# Side-chain changes in a minibinder against a bacterial hydrolase

The target is a bacterial alpha/beta fold hydrolase, possibly one domain of a larger protein. The binding site centres on a helix that is acidic at one end and basic at the other, with small and hydrophobic residues between.

Target sequence: MAVIGLIHGLGGTAATMQPLADALRERGHTVQTVTLPGHGTDPDDLVEVGWSEWLAAVPHTEVLVGQSMGASLALTVAAVNHHVTTVVAINPPVADEDAIEGLEWRRSRGHDWVDAPELAPGEAGYTRLPITALIEMVQGVHAIDLDSVNAQVLLVSSEHDDVVDPMSADVIAENLGGPVRRLRLPNSGHVATLGPDLPTLVDAIIDFL

Starting binder, 65 residues: VSEELVELLARWAKKVGSSSLRLFMNNEDDVEFVIRVIYRKLDDEGKERFLRELRENGVDYVPEQ

In silico complex, binder last:
Amino acid sequence: MAVIGLIHGLGGTAATMQPLADALRERGHTVQTVTLPGHGTDPDDLVEVGWSEWLAAVPHTEVLVGQSMGASLALTVAAVNHHVTTVVAINPPVADEDAIEGLEWRRSRGHDWVDAPELAPGEAGYTRLPITALIEMVQGVHAIDLDSVNAQVLLVSSEHDDVVDPMSADVIAENLGGPVRRLRLPNSGHVATLGPDLPTLVDAIIDFL
Amino acid sequence: VSEELVELLARWAKKVGSSSLRLFMNNEDDVEFVIRVIYRKLDDEGKERFLRELRENGVDYVPEQ
Repeated sequence: MAVIGLIHGLGGTAATMQPLADALRERGHTVQTVTLPGHGTDPDDLVEVGWSEWLAAVPHTEVLVGQSMGASLALTVAAVNHHVTTVVAINPPVADEDAIEGLEWRRSRGHDWVDAPELAPGEAGYTRLPITALIEMVQGVHAIDLDSVNAQVLLVSSEHDDVVDPMSADVIAENLGGPVRRLRLPNSGHVATLGPDLPTLVDAIIDFL
Repeated sequence: VSEELVELLARWAKKVGSSSLRLFMNNEDDVEFVIRVIYRKLDDEGKERFLRELRENGVDYVPEQ
């Protein structure tokens, strides 16, 4: 039995992680979820928060499971916190100076808001995001010291992820400091926790712990 | 942005090693930025080929440097 912290992605809520939380609890684990600062209310609330506030809200558990930006937050915490022994990173993004420059260029052209990825049926989340939140995310993702992550990492990639570049998992796997296991979800999109491969994901997490 | 143009930009972005450009390919307002980044990372021969393929897809923009 382990205590497991679950972290949703940008624009989501704890509800994104709820089916996974329920399945892990049924298997006998204690699960902590979070709704990150500025989430679960109004997209305007994301304008005033950023990476440091989101990091401060990450559950203080030895096992972290993150979806998208939530995976990036988990990896960031694991890079500096020896208590984190296991990270499950679901569809984690990568970022570089091109991503940062692109968002800043778009902001300089007067675009303060972007459309969020299309919500899955029944998904709770924002349909638009302030560009400042995206800039905070890509700056934070770019800054992750992956080779300092000594925790074991289950790196999960969805076959049909139309948000995160397919090469992102390869880049992350090549730079992680500790043991890495890869899992491909053949029927899932970006938000794998709400998709048809949830039973496969749950079994893989249990085997990996 | 047309599917043909997105596919062309994705191929060139891969050639220059800039996976993050995919974030900007589905937005008409960002296409200029994507083209500029790809262009600056290519050598002279690559630049000429890239511009030719862009013209074949109806884009005759030449990035500033």

All structures and outcomes here were computed, and none was measured. Residues numbered above 65 belong to the target, and the others named belong to the binder.

In the starting model, the binder's loop residue Phe24 rested against target Ala99, Gly102 and Leu103. From binder helix 3, Phe33 covered Glu101, Gly102 and Trp105. Polar contacts surrounded these two rings.

## F33V + R40K

Predicted binding was far weaker with F33V + R40K, and the model could not place the binder reliably. Arg40, in helix 3, had formed salt bridges with target Asp98 and Glu101. Lysine keeps that charge, while valine lacks the reach of Phe33, but either change could have been responsible.

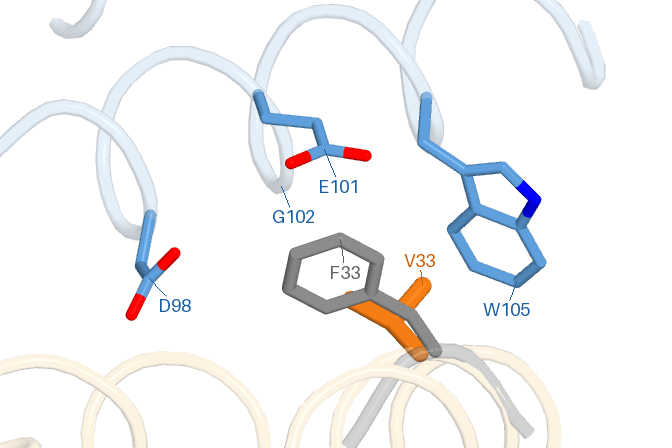
F33V overlaid on the earlier pose near Gly102 and Trp105, with the old side chain gray, the new one orange and target residues blue. Only one of the repeated predictions is pictured each time, with dashes for its possible hydrogen bonds; the text counts only contacts that most of the models share.

## D30F + E32Y

D30F + E32Y made predicted binding much weaker, leaving no dependable pose. In helix 3, Asp30 had paired with target Arg106, and Glu32 had lain against Trp105. Replacing both acids with bulky rings probably suited this basic patch poorly.

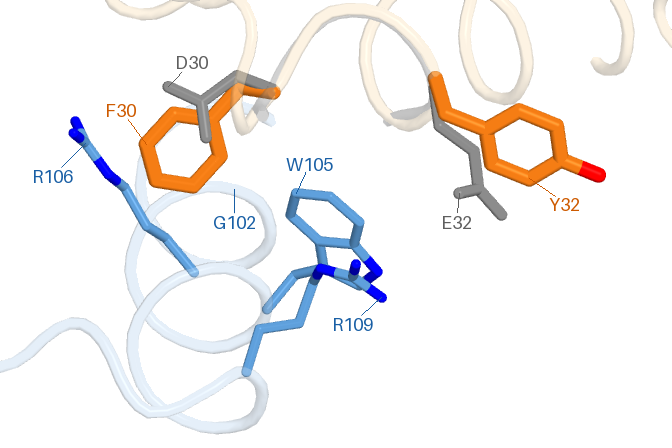
D30F + E32Y overlaid on the earlier pose, beside target Trp105, Arg106 and Arg109.

## L23V + V37I

With L23V + V37I, predicted binding was weaker. Position 23, in helix 2, traded glancing contacts with target Ala99 and Val163 for one with Arg106, while position 37, in helix 3, stayed peripheral. Binder Asp30 lost its packing against Arg106, which suggests an indirect cost.

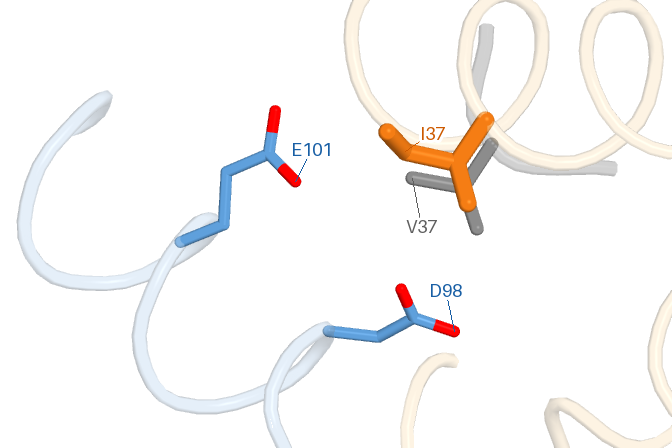
V37I beside target Asp98 and Glu101.

## F24L + R40V

F24L + R40V gave far weaker predicted binding and an uncertain placement. Leucine offers less flat surface than Phe24 had laid on the target helix, and valine cannot make the salt bridges of Arg40. Both losses may have counted.

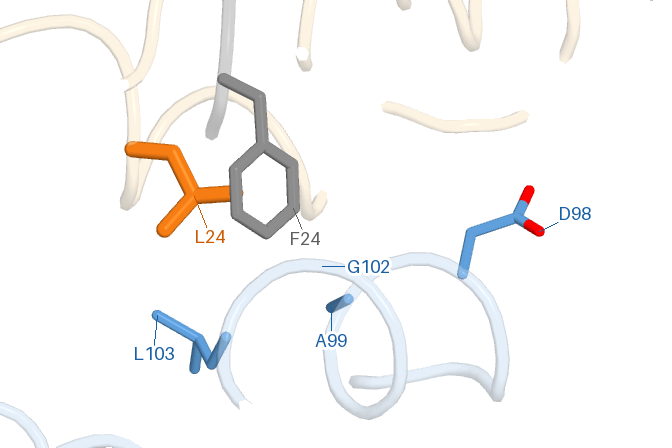
F24L near target Ala99, Gly102 and Leu103.

## D30G + F33L

Predicted binding weakened sharply with D30G + F33L, and no trustworthy pose emerged. Glycine removed the charge facing target Arg106 and may have loosened helix 3. Leucine took away the ring beside Trp105.

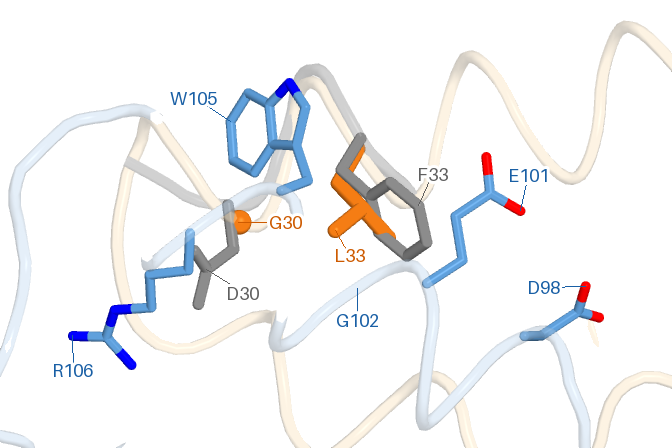
D30G + F33L overlaid on the earlier pose, near target Gly102, Trp105 and Arg106.

## L23Q + F33I

The L23Q + F33I design was predicted to bind far more weakly, and its position was unresolved. Leu23 had only grazed the target, so losing the Phe33 ring over Gly102 seems the likelier cause, though the changes were not tested apart.

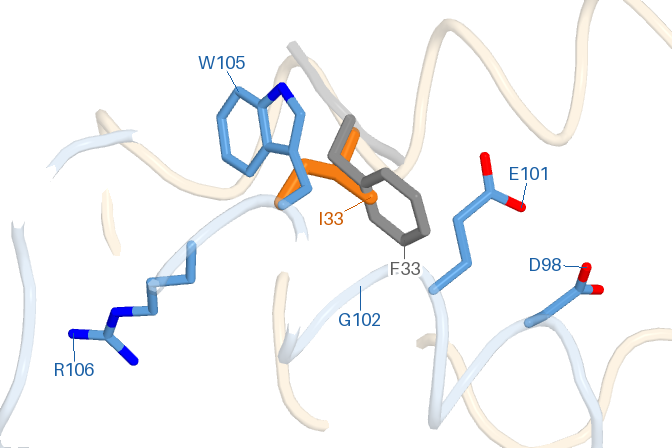
F33I overlaid on the earlier pose, near target Glu101, Gly102 and Trp105.

## K15E + N27G

Predicted binding was stronger with K15E + N27G, which replaced the start as the working design. Position 15, in helix 1, had no lasting target contact before or after, and loop residue 27 gave up a faint touch on Arg106.

The gains lay elsewhere. Binder Ser20 settled against Asp98, Asp29 met Arg109, and the Leu23 backbone hydrogen-bonded to Arg106, although Asp30 stopped packing there. A more flexible loop may have allowed this adjustment, but neither change can be credited alone.

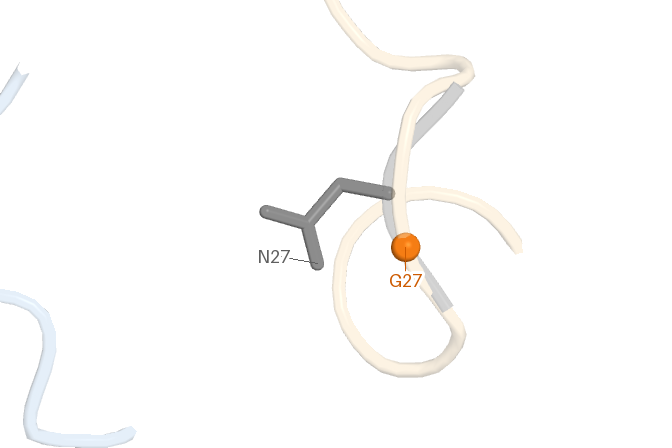
N27G with the old binder overlaid on the new pose and no target residue close enough to draw.

## S18D + K41H

Adding S18D + K41H left predicted binding much weaker than the new working design's. Loop residue Ser18 had hydrogen-bonded to target Asp98, whereas Asp18 put a negative charge near both Asp96 and Asp98. In helix 3, His41 lost the salt bridge from Lys41 to Asp98. Repulsion probably compounded the lost attraction.

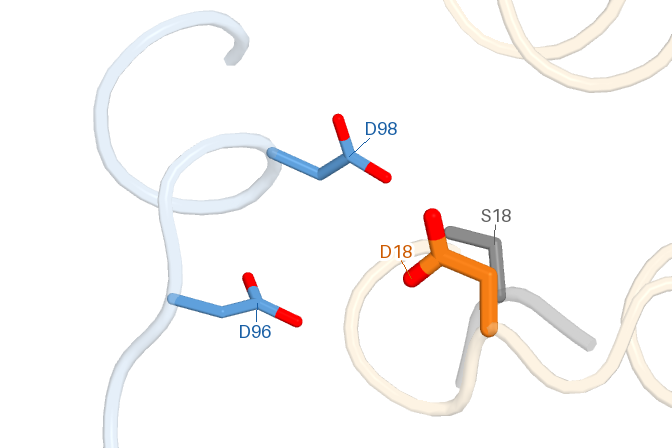
S18D beside target Asp96 and Asp98.

## F24M + L54V

F24M + L54V greatly weakened predicted binding. Met24 still reached target Ala99 and Gly102 but lost the ring's contacts with Leu103 and Arg106, and the Leu23 backbone bond disappeared. Position 54, in helix 4, stayed off the interface, though valine could have affected the fold.

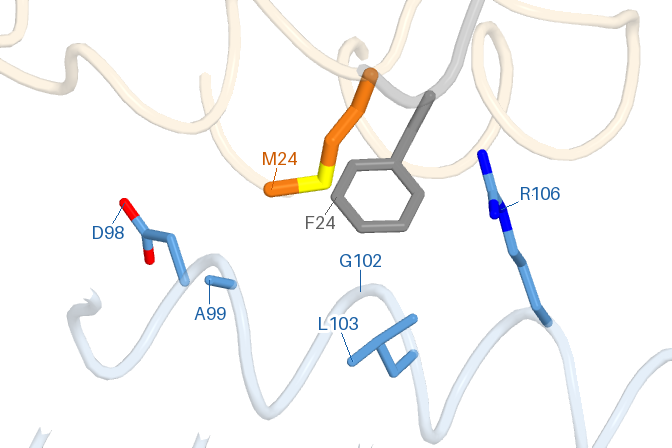
F24M near target Ala99, Gly102, Leu103 and Arg106.

## S18N + L23W

Predicted binding came out weaker for S18N + L23W. Asn18 kept the hydrogen bond to target Asp98, and Trp23 kept the backbone bond while reaching Val163. Ser20 lost its packing against Asp98, but the contacts do not clearly explain the decline.

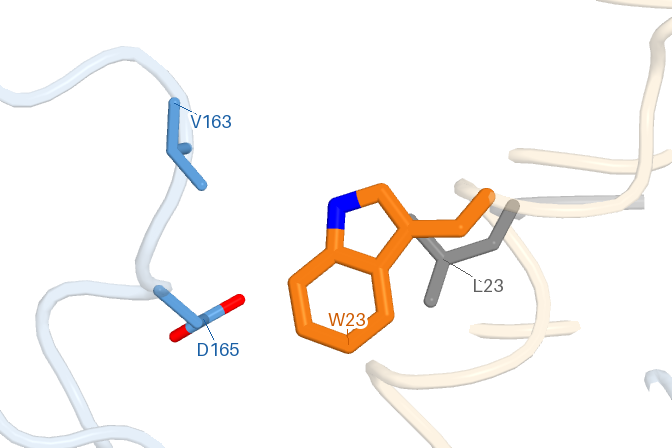
L23W beside target Val163 and Asp165.

## S20K + V37T

S20K + V37T left predicted binding about the same and was not kept. In helix 2, Lys20 exchanged serine's hydrogen bond to target Asp96 for one to the Val94 backbone, and binder Leu21 gained contact with Asp98. Thr37 remained marginal. Gains and losses may have balanced.

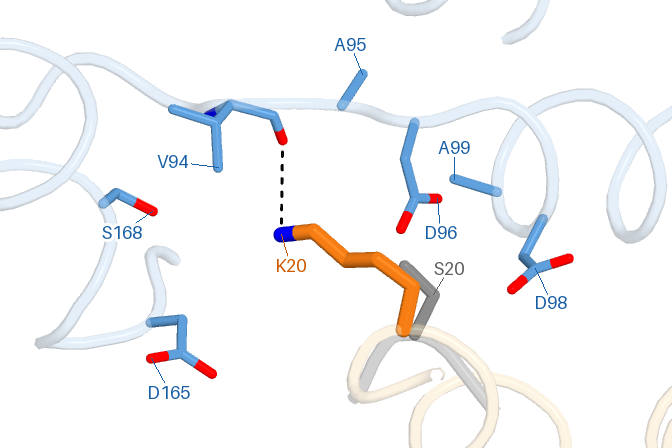
S20K near target Val94, Asp96 and Ala99.

## F33R + R40Q

With F33R + R40Q, predicted binding was far weaker, and the model found no convincing arrangement. Arginine put a flexible, charged chain where the ring had covered target Gly102, and glutamine could not preserve the salt bridge from Arg40 to Glu101.

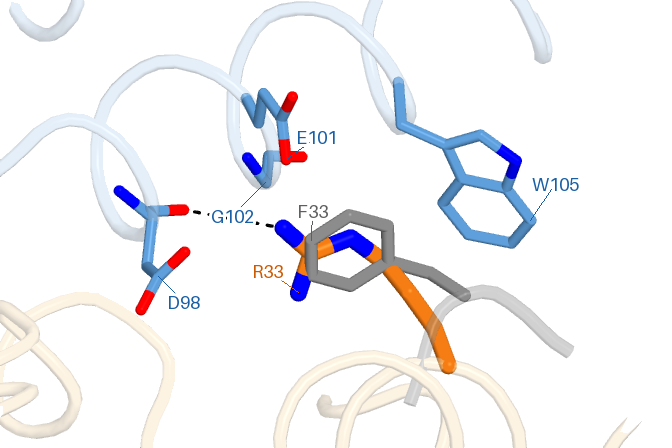
F33R near target Glu101, Gly102 and Trp105.

## R22Q + E32F

Much weaker predicted binding followed R22Q + E32F. Gln22, in helix 2, lost arginine's salt bridge to target Asp165. Phe32 did not hold glutamate's contact with Trp105, and binder Asp29 no longer lay against Arg109. A nearby tryptophan was evidently not enough to engage a new ring.

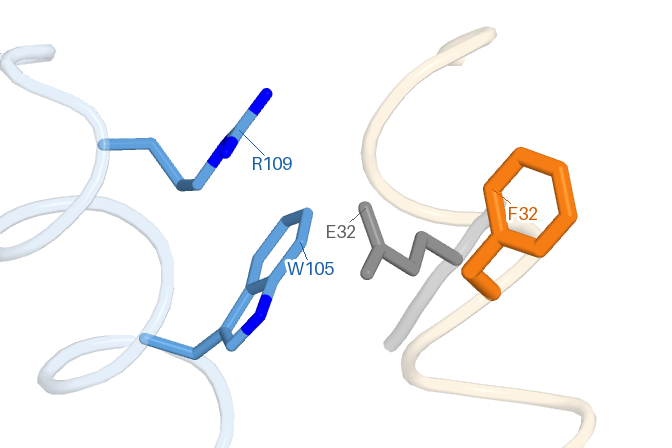
E32F with target Trp105 and Arg109.

## F24T + F33I

F24T + F33I made predicted binding far weaker, with no reliable pose. Both rings that had met at target Gly102 became smaller, branched side chains, probably unable to cover the surface that a glycine leaves open.

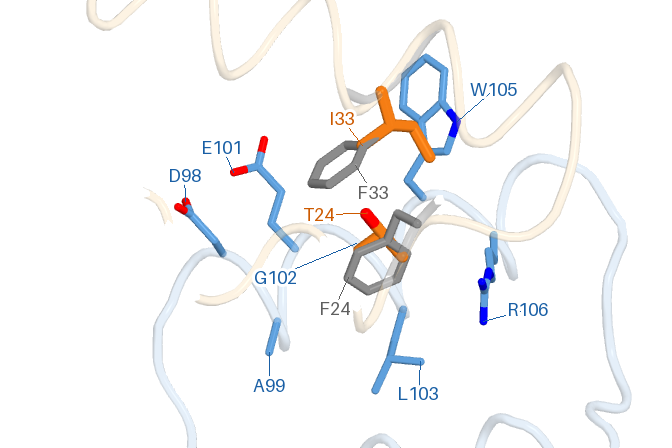
F24T + F33I overlaid on the earlier pose, around target Ala99, Gly102 and Trp105.

## L23S + F24Y

Predicted binding was essentially unchanged by L23S + F24Y, so the working design stood. Tyr24 preserved the ring's packing and added a hydrogen bond to the backbone of target Ala99. Ser23 retained the bond to Arg106, which uses the binder's backbone rather than its side chain.

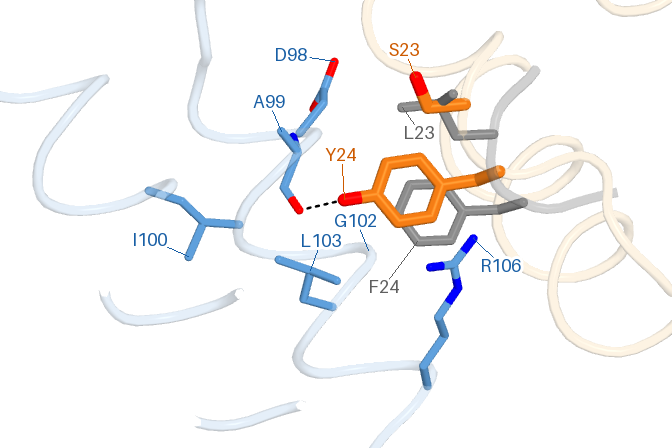
L23S + F24Y near target Ala99, Leu103 and Arg106.

## L23N + N26V

L23N + N26V gave stronger predicted binding, and both changes were kept. Asn23 maintained the backbone bond to target Arg106. In the loop, Val26 brushed Arg106, where Asn26 had made no consistent contact, and Ser20 lost its packing against Asp98. These small shifts leave the gain unexplained.

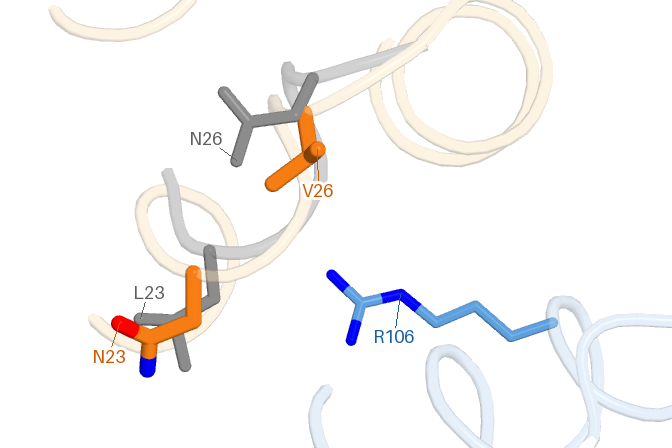
L23N + N26V beside target Arg106.

## The final design

The best design overall carried K15E + L23N + N26V + N27G, and its predicted binding was far stronger than the start's.

Final sequence: VSEELVELLARWAKEVGSSSLRNFMVGEDDVEFVIRVIYRKLDDEGKERFLRELRENGVDYVPEQ

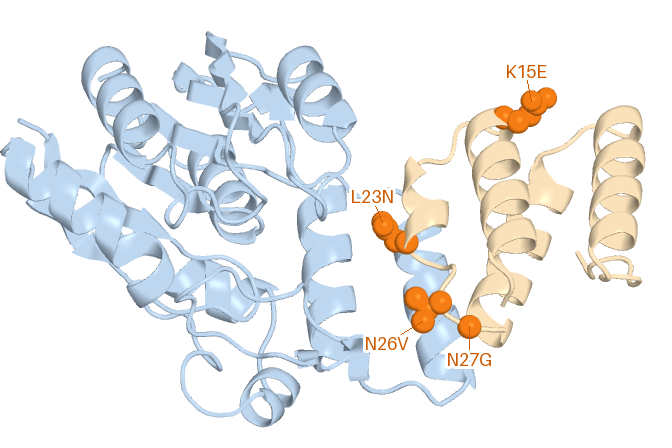
The final complex, with the target pale blue, the binder pale orange and side chains that differ from the start as orange spheres.

## What this target wants from a binder

The predictions favor aromatic rings at binder positions 24 and 33, covering the target helix around Gly102. Phenylalanine or tyrosine served at 24. Every design that replaced Phe33 fared far worse, though each carried a second change.

Around the rings, the models favor complementary polar groups. At the acidic end of the confidently modelled final interface, Ser18 and Ser20 hydrogen-bonded to Asp98 and Asp96, while Arg40 and Lys41 paired with Glu101 and Asp98. At the basic end, Asp30 paired with Arg106, and Asp29 and Glu32 with Arg109. Position 23 bonded through its backbone and accepted small polar side chains.

Both improvements included a change at loop position 26 or 27 and left the central side chains intact. The predictions argue against removing either ring, placing an acid beside Asp96 and Asp98, or trading the interface's charged residues for hydrophobic ones.